Researcher: How can a helical minibinder cover a site that mixes acidic, polar and greasy helix side chains with aromatic strands? The target is a GNAT superfamily N-acetyltransferase from Micromonosporaceae.

Target: MGALRLEPMTHEQFRSYREETVRSYAADLAGTGLTPEDALIQAEQSTATLLPDGLATPGHHLWTGWDGDLEAGVLWMRVRTEADGPHAFIFDFFIHEAVRRKGYGRELMRAAEARCRELGVVSIGLHVFAHNPGAHALYEQMGFRTTSYNMAKSLVP

Starting binder: MSEDEKKFSLETRKKMVKKLNKFISRLMESMDEFENEEEFKAFMDKEFEEWLDENGFTEDEKEYLRKMYKAEMKIRSRMFKAMFEFKRKLQ

The predicted pose of the binder on its target:
Amino acid sequence: MGALRLEPMTHEQFRSYREETVRSYAADLAGTGLTPEDALIQAEQSTATLLPDGLATPGHHLWTGWDGDLEAGVLWMRVRTEADGPHAFIFDFFIHEAVRRKGYGRELMRAAEARCRELGVVSIGLHVFAHNPGAHALYEQMGFRTTSYNMAKSLVP
Amino acid sequence: MSEDEKKFSLETRKKMVKKLNKFISRLMESMDEFENEEEFKAFMDKEFEEWLDENGFTEDEKEYLRKMYKAEMKIRSRMFKAMFEFKRKLQ
């Protein structure tokens, strides 16, 4: 079972991904008591702040992950240069529901790590979702350490 | 529709929320400077109220922005608690 192939999102894939991301966040906000219109305003502006230039936003990489012709999942990563080199942070990572529990989560993270090594990245961090303890355990099994409320793995000896 | 929809056009609400999100994003960059979620939340709440006072918002605009800020913090509260719990385990 090898690493997945990462391909940059097409503009059409990104439009669909962004729309779904905004819709999902707006639903969460409406659940707090906001009207649907205000919830959508907030979700749209939150997303726009993170990706002001969409796919062209400097330092942001949005990829689909593939096993042959099968699209297994999505990865959104930001690379930012610090004093000690480039650092990657994973904003979003998921495997499509239809292909979950087949080891693709591990393979997508392996592909992300390989791509980070190609980019000269010195560490990978990710945000741990509090409601997904299985994802946290997986990342620790892959050699990530919990730091602040992010997880990180050094790519240098 | 809601009273806020009657007071503010769609475009005005979008502009206010854009400013709010930029402000929140700036504060999130300081999260690692705090030892726990309660301290960080108190910091955010204090900075938010000062931001409202310092940026020329009317009282109706402040009321709207408080509503939007509170909703955002409700969504983020689980994340903050979990994030600081893991931070304590690393220290």
């Amino acid at each position: 079972m090898g690493a997945l192939r990462l391909e940059p999102m097409t503009h059409e894939q990104f439009r669909s991904y962004r729309e779904e991301t905004v819709r999902s966040y707006a639903a969460d906000l409406a659940g707090t008591g906001l009207t649907p219109e205000d919830a959508l305003i907030q979700a749209e502006q939150s997303t726009a702040t993170l990706l002001p230039d969409g796919l062209a936003t400097p330092g942001h990489h949005l990829w689909t992950g593939w096993d042959g012709d099968l699209e297994a999942g999505v990865l959104w990563m930001r690379v930012r240069t610090e004093a000690d080199g480039p650092h990657a942070f994973i904003f979003d990572f998921f495997i499509h529901e239809a292909v979950r529990r087949k080891g693709y989560g591990r393979e997508l993270m392996r592909a992300a790590e390989a791509r980070c090594r190609e980019l000269g990245v010195v560490s990978i961090g990710l945000h741990v979702f509090a409601h997904n303890p299985g994802a946290h355990a997986l990342y620790e099994q892959m050699g990530f350490r919990t730091t602040s409320y992010n997880m990180a793995k050094s790519l240098v000896p | 529709m809601s009273e806020d929809e009657k007071k503010f056009s769609l475009e005005t609400r979008k502009k206010m929320v854009k400013k709010l999100n930029k402000f929140i994003s700036r504060l999130m960059e300081s999260m690692d400077e705090f030892e726990n979620e309660e301290e960080f939340k108190a910091f955010m709440d204090k900075e938010f109220e000062e931001w409202l006072d310092e940026n020329g918002f009317t009282e109706d605009e402040k009321e709207y922005l408080r509503k939007m800020y509170k909703a955002e913090m409700k969504i983020r509260s689980r994340m903050f608690k979990a994030m600081f719990e893991f931070k304590r385990k690393l220290q």

Modeller: The structures and outcomes here are model predictions, plausible but never measured.

Researcher: The first step changes binder Arg13 to Lys and Ala82 to Gln. Arg13 forms salt bridges with target Glu37 and Asp38; Ala82 has no lasting contact.

Modeller: Predicted stability is about unchanged, so the start remains the working design. Lysine keeps the bridges, suggesting either positive side chain serves. Gln82 hydrogen-bonds to target His127 without net gain.

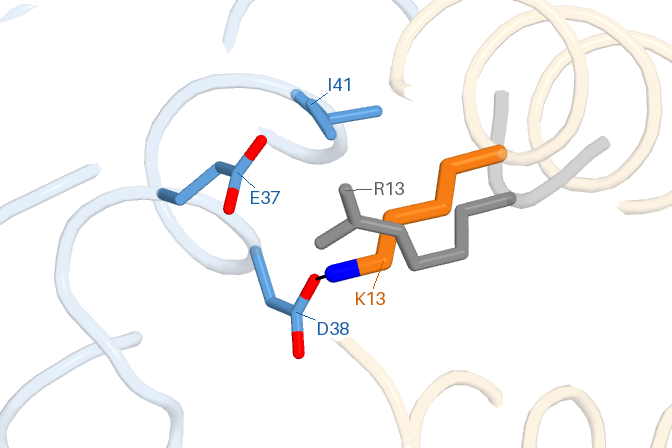
Arg13 to Lys beside target Glu37, Asp38 and Ile41, with the old side chain gray, the new orange and target residues blue. Throughout, dashed lines are the polar contacts of just the one model drawn; the text goes by what most predictions agree on, which may be fewer bonds.

Researcher: What about Met83 to Ile with Phe86 to Leu? Met83 grazes target Ser148 and Asn150, while Phe86 rests against target His136 and Thr146.

Modeller: This is a comparable predicted binder and is not kept. Ile83 remains peripheral and Leu86 meets target Met151, perhaps trading one modest contact for another.

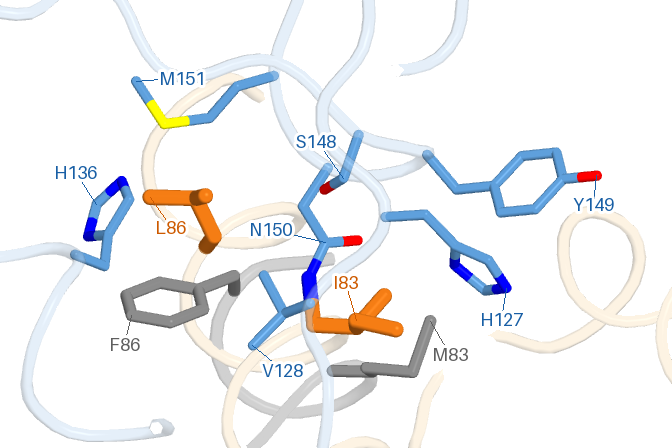
Met83 to Ile and Phe86 to Leu near target His136, Asn150 and Met151.

Researcher: And Ala71 to Leu with Phe84 to Ala? Ala71 sits against target Leu34; Phe84 makes no regular target contact.

Modeller: The pair is predicted to destabilize the complex greatly and is dropped. No reliable arrangement emerges. Leucine might crowd the interface, or losing phenylalanine might loosen the binder's own fold.

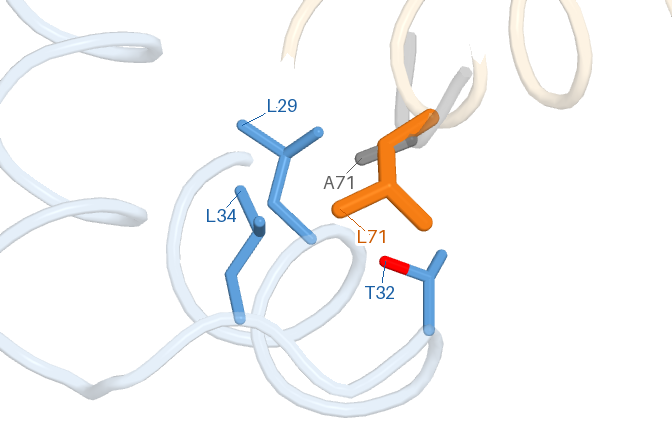
Ala71 to Leu, overlaid on the earlier pose, near target Leu29, Thr32 and Leu34.

Researcher: Next come Glu29 to Asp and Arg76 to Ala. Glu29 has no persistent partner, and Arg76 only brushes target Tyr25.

Modeller: These are predicted to stabilize the complex, giving a new working design. Neither new residue holds a target contact, though binder Ala82 now meets target His127. The contacts don't readily explain the gain.

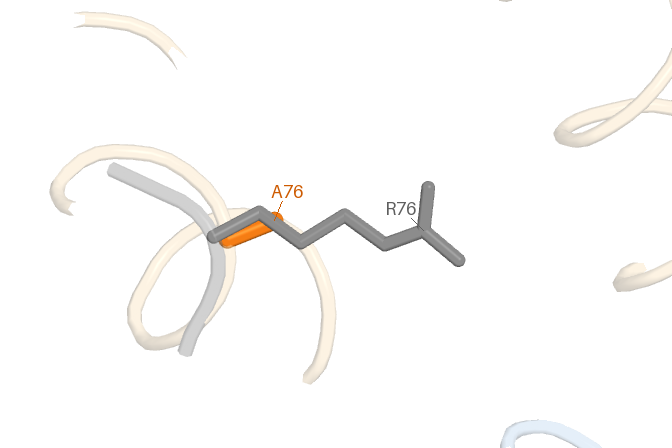
Arg76 to Ala, with the old binder overlaid on the new pose and no target residue close enough to draw.

Researcher: How about Arg13 to Ile with Ser25 to Asn? Arg13 bridges target Glu37 and Asp38, and Ser25 skims target Thr49.

Modeller: That makes a much poorer predicted binder, so it is discarded. Ile13 lies against target Ile41 without any salt bridge, while Asn25 still only skims. The lost charge pairing is the likelier cause.

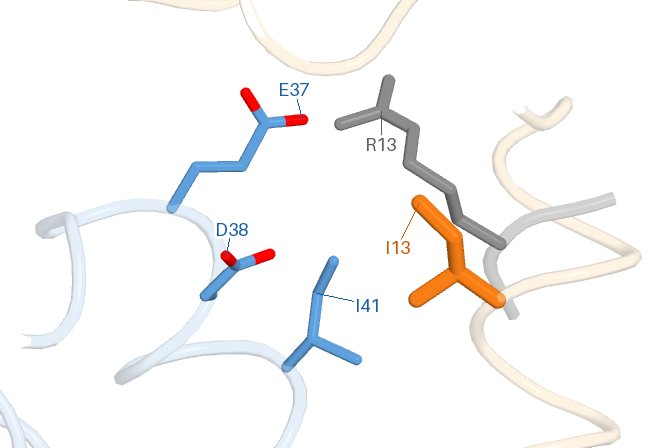
Arg13 to Ile beside target Glu37, Asp38 and Ile41.

Researcher: Take Arg78 to Glu and Phe86 to Met. In the working design, Arg78 leans on target Phe129, and Phe86 on target His87, Ile124 and Gly125.

Modeller: Predicted stability hardly moves, and neither edit is kept. Glu78 meets target His127 and Met86 makes only light contact. Binder Met79 reaches target Phe91, possibly compensating.

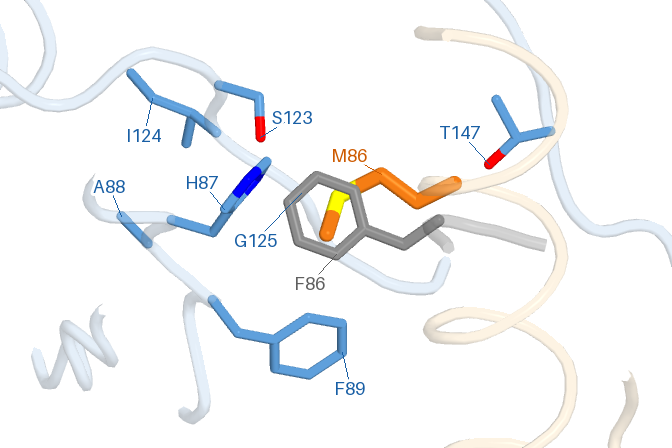
Phe86 to Met near target His87, Ile124 and Gly125.

Researcher: What of Asn21 to Ser with Tyr64 to Arg? Asn21 hydrogen-bonds to target Gln42 and Ser46; Tyr64 lies against target Asp38 and hydrogen-bonds to it.

Modeller: They are predicted to destabilize the complex severely and are set aside. Ser21 keeps the bond to Ser46 but not Gln42. Arg64 pairs with Asp38 while binder Lys67 loses its own bridge there, so the new charge may merely displace an existing partner.

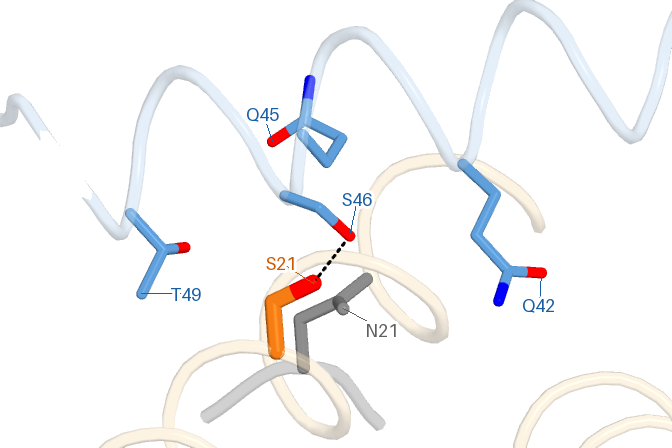
Asn21 to Ser among target Gln42, Gln45, Ser46 and Thr49.

Researcher: Suppose Arg13 goes to Asp and Ile75 to Val. Arg13 pairs with the target's acids, and Ile75 nestles among target Tyr25, Asp28, Leu29 and Thr32.

Modeller: The result is a far poorer predicted binder, also dropped. Asp13 puts negative charge beside target Asp38, probably turning attraction into repulsion. Val75 loses Thr32, which could contribute.

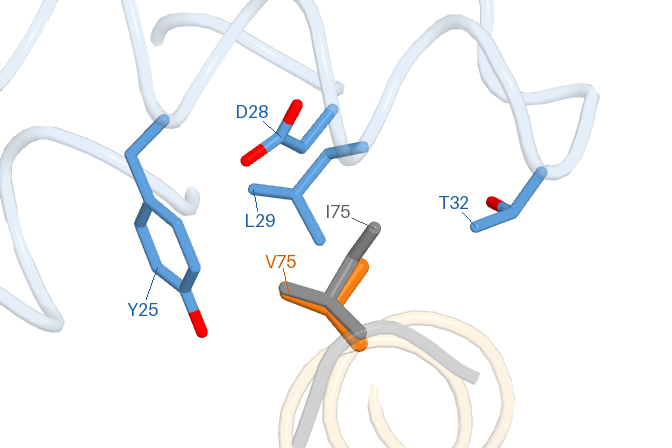
Ile75 to Val among target Tyr25, Asp28, Leu29 and Thr32.

Researcher: And Lys67 to Tyr with Met68 to Arg? Both touch target Leu34. Lys67 also bridges target Asp38, while Met68 contacts Asp38 and target Gln42.

Modeller: A large destabilization is predicted, so the working design stays. The binder finds no dependable placement. Removing a salt bridge and putting charge beside a leucine could each be costly.

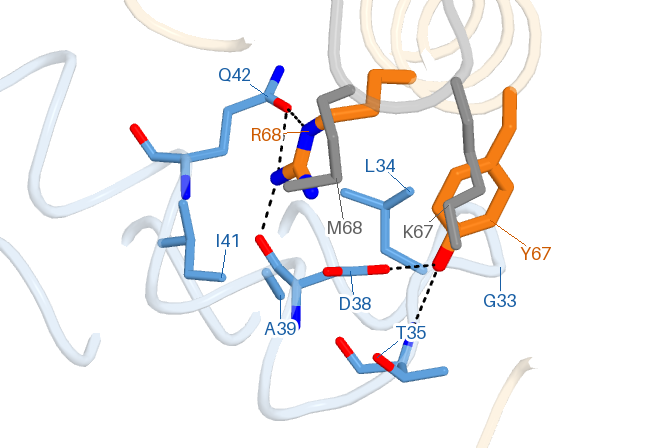
Lys67 to Tyr and Met68 to Arg near target Leu34, Asp38 and Gln42.

Researcher: What happens with Arg13 to Met and Arg78 to Gln? The old residues contact the target's acidic pair and Phe129, respectively.

Modeller: This is a poorer predicted binder and is not adopted. Met13 touches target Ile41, and Gln78 grazes target His127 and Lys153. As with isoleucine, greasy contact at 13 seems an inadequate substitute for positive charge.

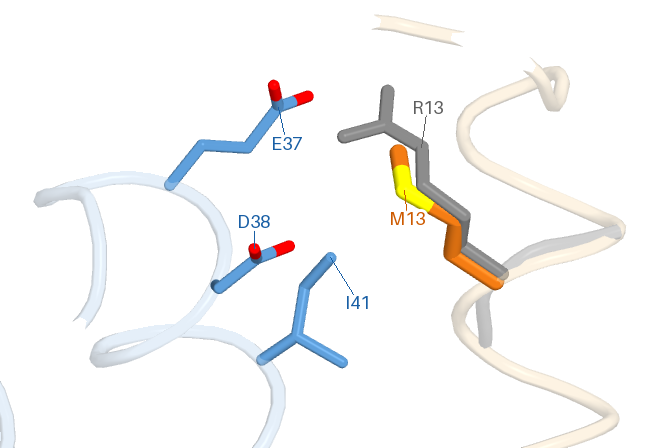
Arg13 to Met beside target Glu37, Asp38 and Ile41.

Researcher: Consider Glu5 to Ile and Ala71 to Glu. Glu5 lies near the like-charged target Glu37, and Ala71 against target Leu34.

Modeller: Together they are predicted to destabilize the complex sharply, and both are discarded. Ile5 has no lasting partner. Glu71 hydrogen-bonds to target Thr32, but the binder shifts and its Glu72 loses a bond to target Ser46. With the leucine variant, this suggests little room at 71, though neither edit stands alone.

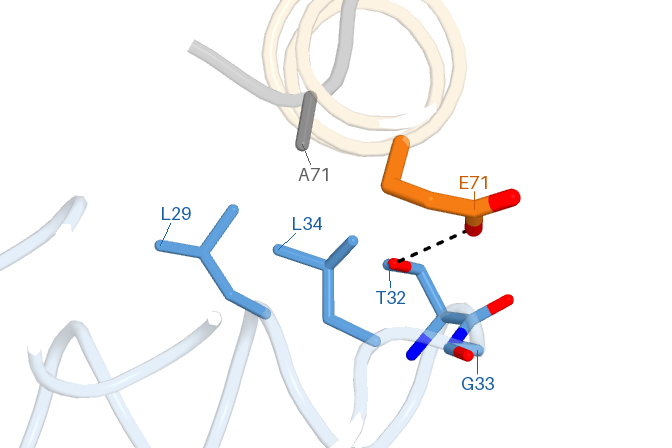
Ala71 to Glu near target Leu29, Thr32 and Leu34.

Researcher: How do Arg78 to Pro and Lys87 to Tyr fare? Arg78 rests on target Phe129, while Lys87 has no consistent contact.

Modeller: They yield a better predicted binder, which becomes the working design. Pro78 meets target His127 and Asn150, Tyr87 lies against target Arg80, Glu82 and Phe89, and binder Ala82 also reaches Phe89. Broader coverage of the strands may explain it. Proline usually strains a helix, and either edit could be responsible.

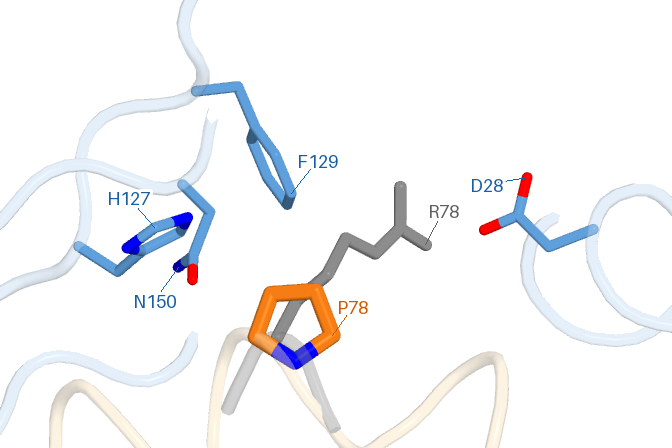
Arg78 to Pro near target His127, Phe129 and Asn150.

Researcher: What about Val17 to Ala with Ile75 to Val? Val17 touches target Ile41, Gln42 and Gln45; Ile75 touches target Tyr25, Asp28, Leu29 and Thr32.

Modeller: Predicted stability is essentially level, and the working design stands. Ala17 retains only Gln45, and Val75 again loses Thr32. Such trimming appears tolerable, which points to Asp13 as the main problem in the earlier pairing.

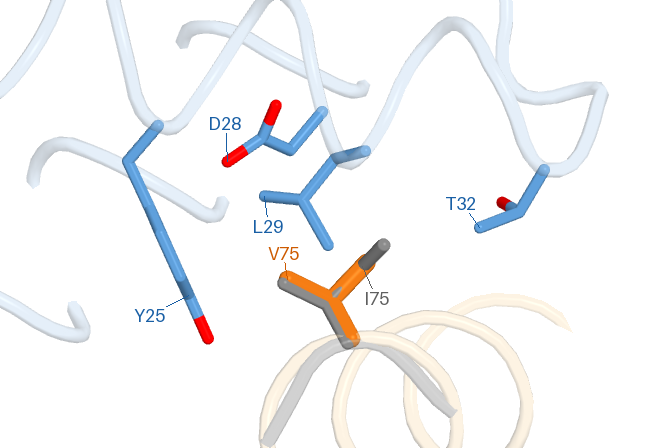
Ile75 to Val beside target Tyr25, Asp28, Leu29 and Thr32.

Researcher: And Met28 to Val with Met83 to Gln? Met28 has no regular target partner, and Met83 now touches target Phe89.

Modeller: It is an equivalent predicted binder and is not carried forward. Val28 stays out of the interface, and Gln83 keeps the Phe89 contact, so a flexible polar chain apparently serves there too.

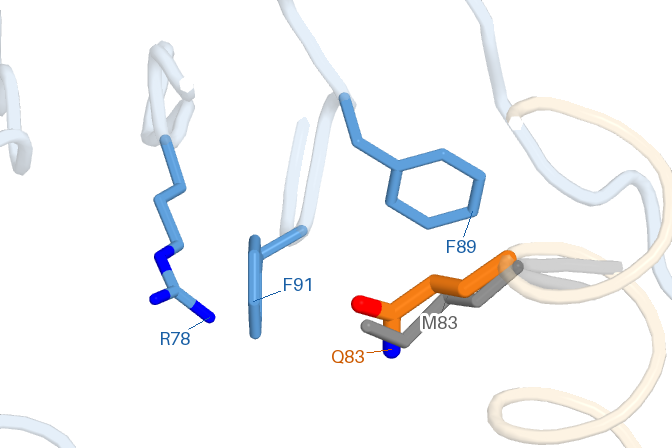
Met83 to Gln near target Arg78, Phe89 and Phe91.

Researcher: Then Ser25 to Leu with Tyr64 to Arg? Ser25 brushes target Thr49, and Tyr64 hydrogen-bonds to target Asp38.

Modeller: These are predicted to destabilize the complex greatly and are dropped. Leu25 settles against Thr49, but Arg64 again bridges Asp38 as binder Lys67 loses it. The repeated pattern implicates Arg64 without isolating it.

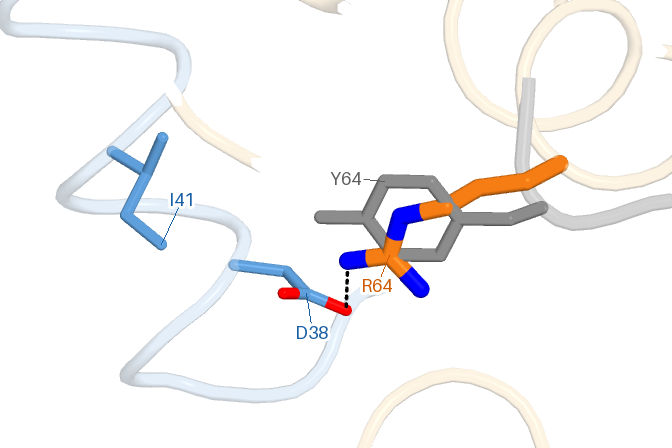
Tyr64 to Arg beside target Asp38 and Ile41.

Researcher: Which design is best overall?

Modeller: The one carrying Glu29 to Asp, Arg76 to Ala, Arg78 to Pro and Lys87 to Tyr. It is a better predicted binder than the start, with a confidently modelled interface.

Final binder: MSEDEKKFSLETRKKMVKKLNKFISRLMDSMDEFENEEEFKAFMDKEFEEWLDENGFTEDEKEYLRKMYKAEMKIASPMFKAMFEFYRKLQ

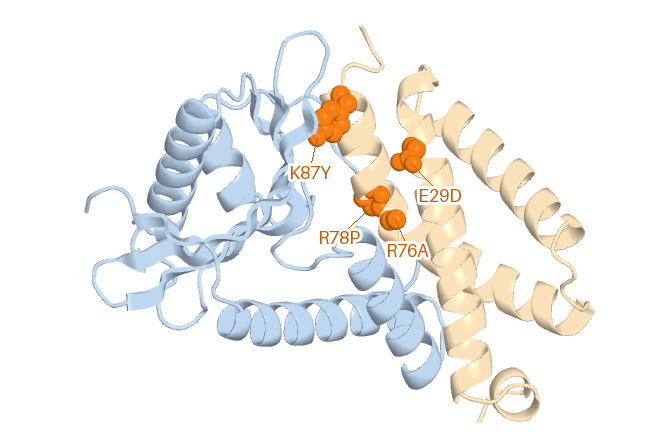
The final complex, with the target pale blue, the binder pale orange and side chains that differ from the start as orange spheres.

Researcher: So what does this target want?

Modeller: The predictions favor arginine or lysine at binder position 13, facing target Glu37 and Asp38, with binder Tyr64 and Lys67 sharing Asp38. They favor Met68 and a small Ala71 against target Leu34, and isoleucine or valine at 75 near target Leu29. Binder Asn21 and Glu72 supply hydrogen bonds to target Gln42 and Ser46, while Pro78, Phe86 and Tyr87 cover the region around target Phe89 and His127.

Since the edits come in pairs, individual blame is inferred. Still, the predictions argue against hydrophobic or acidic residues at 13, arginine at 64, bulk at 71, and replacing Lys67 and Met68 together.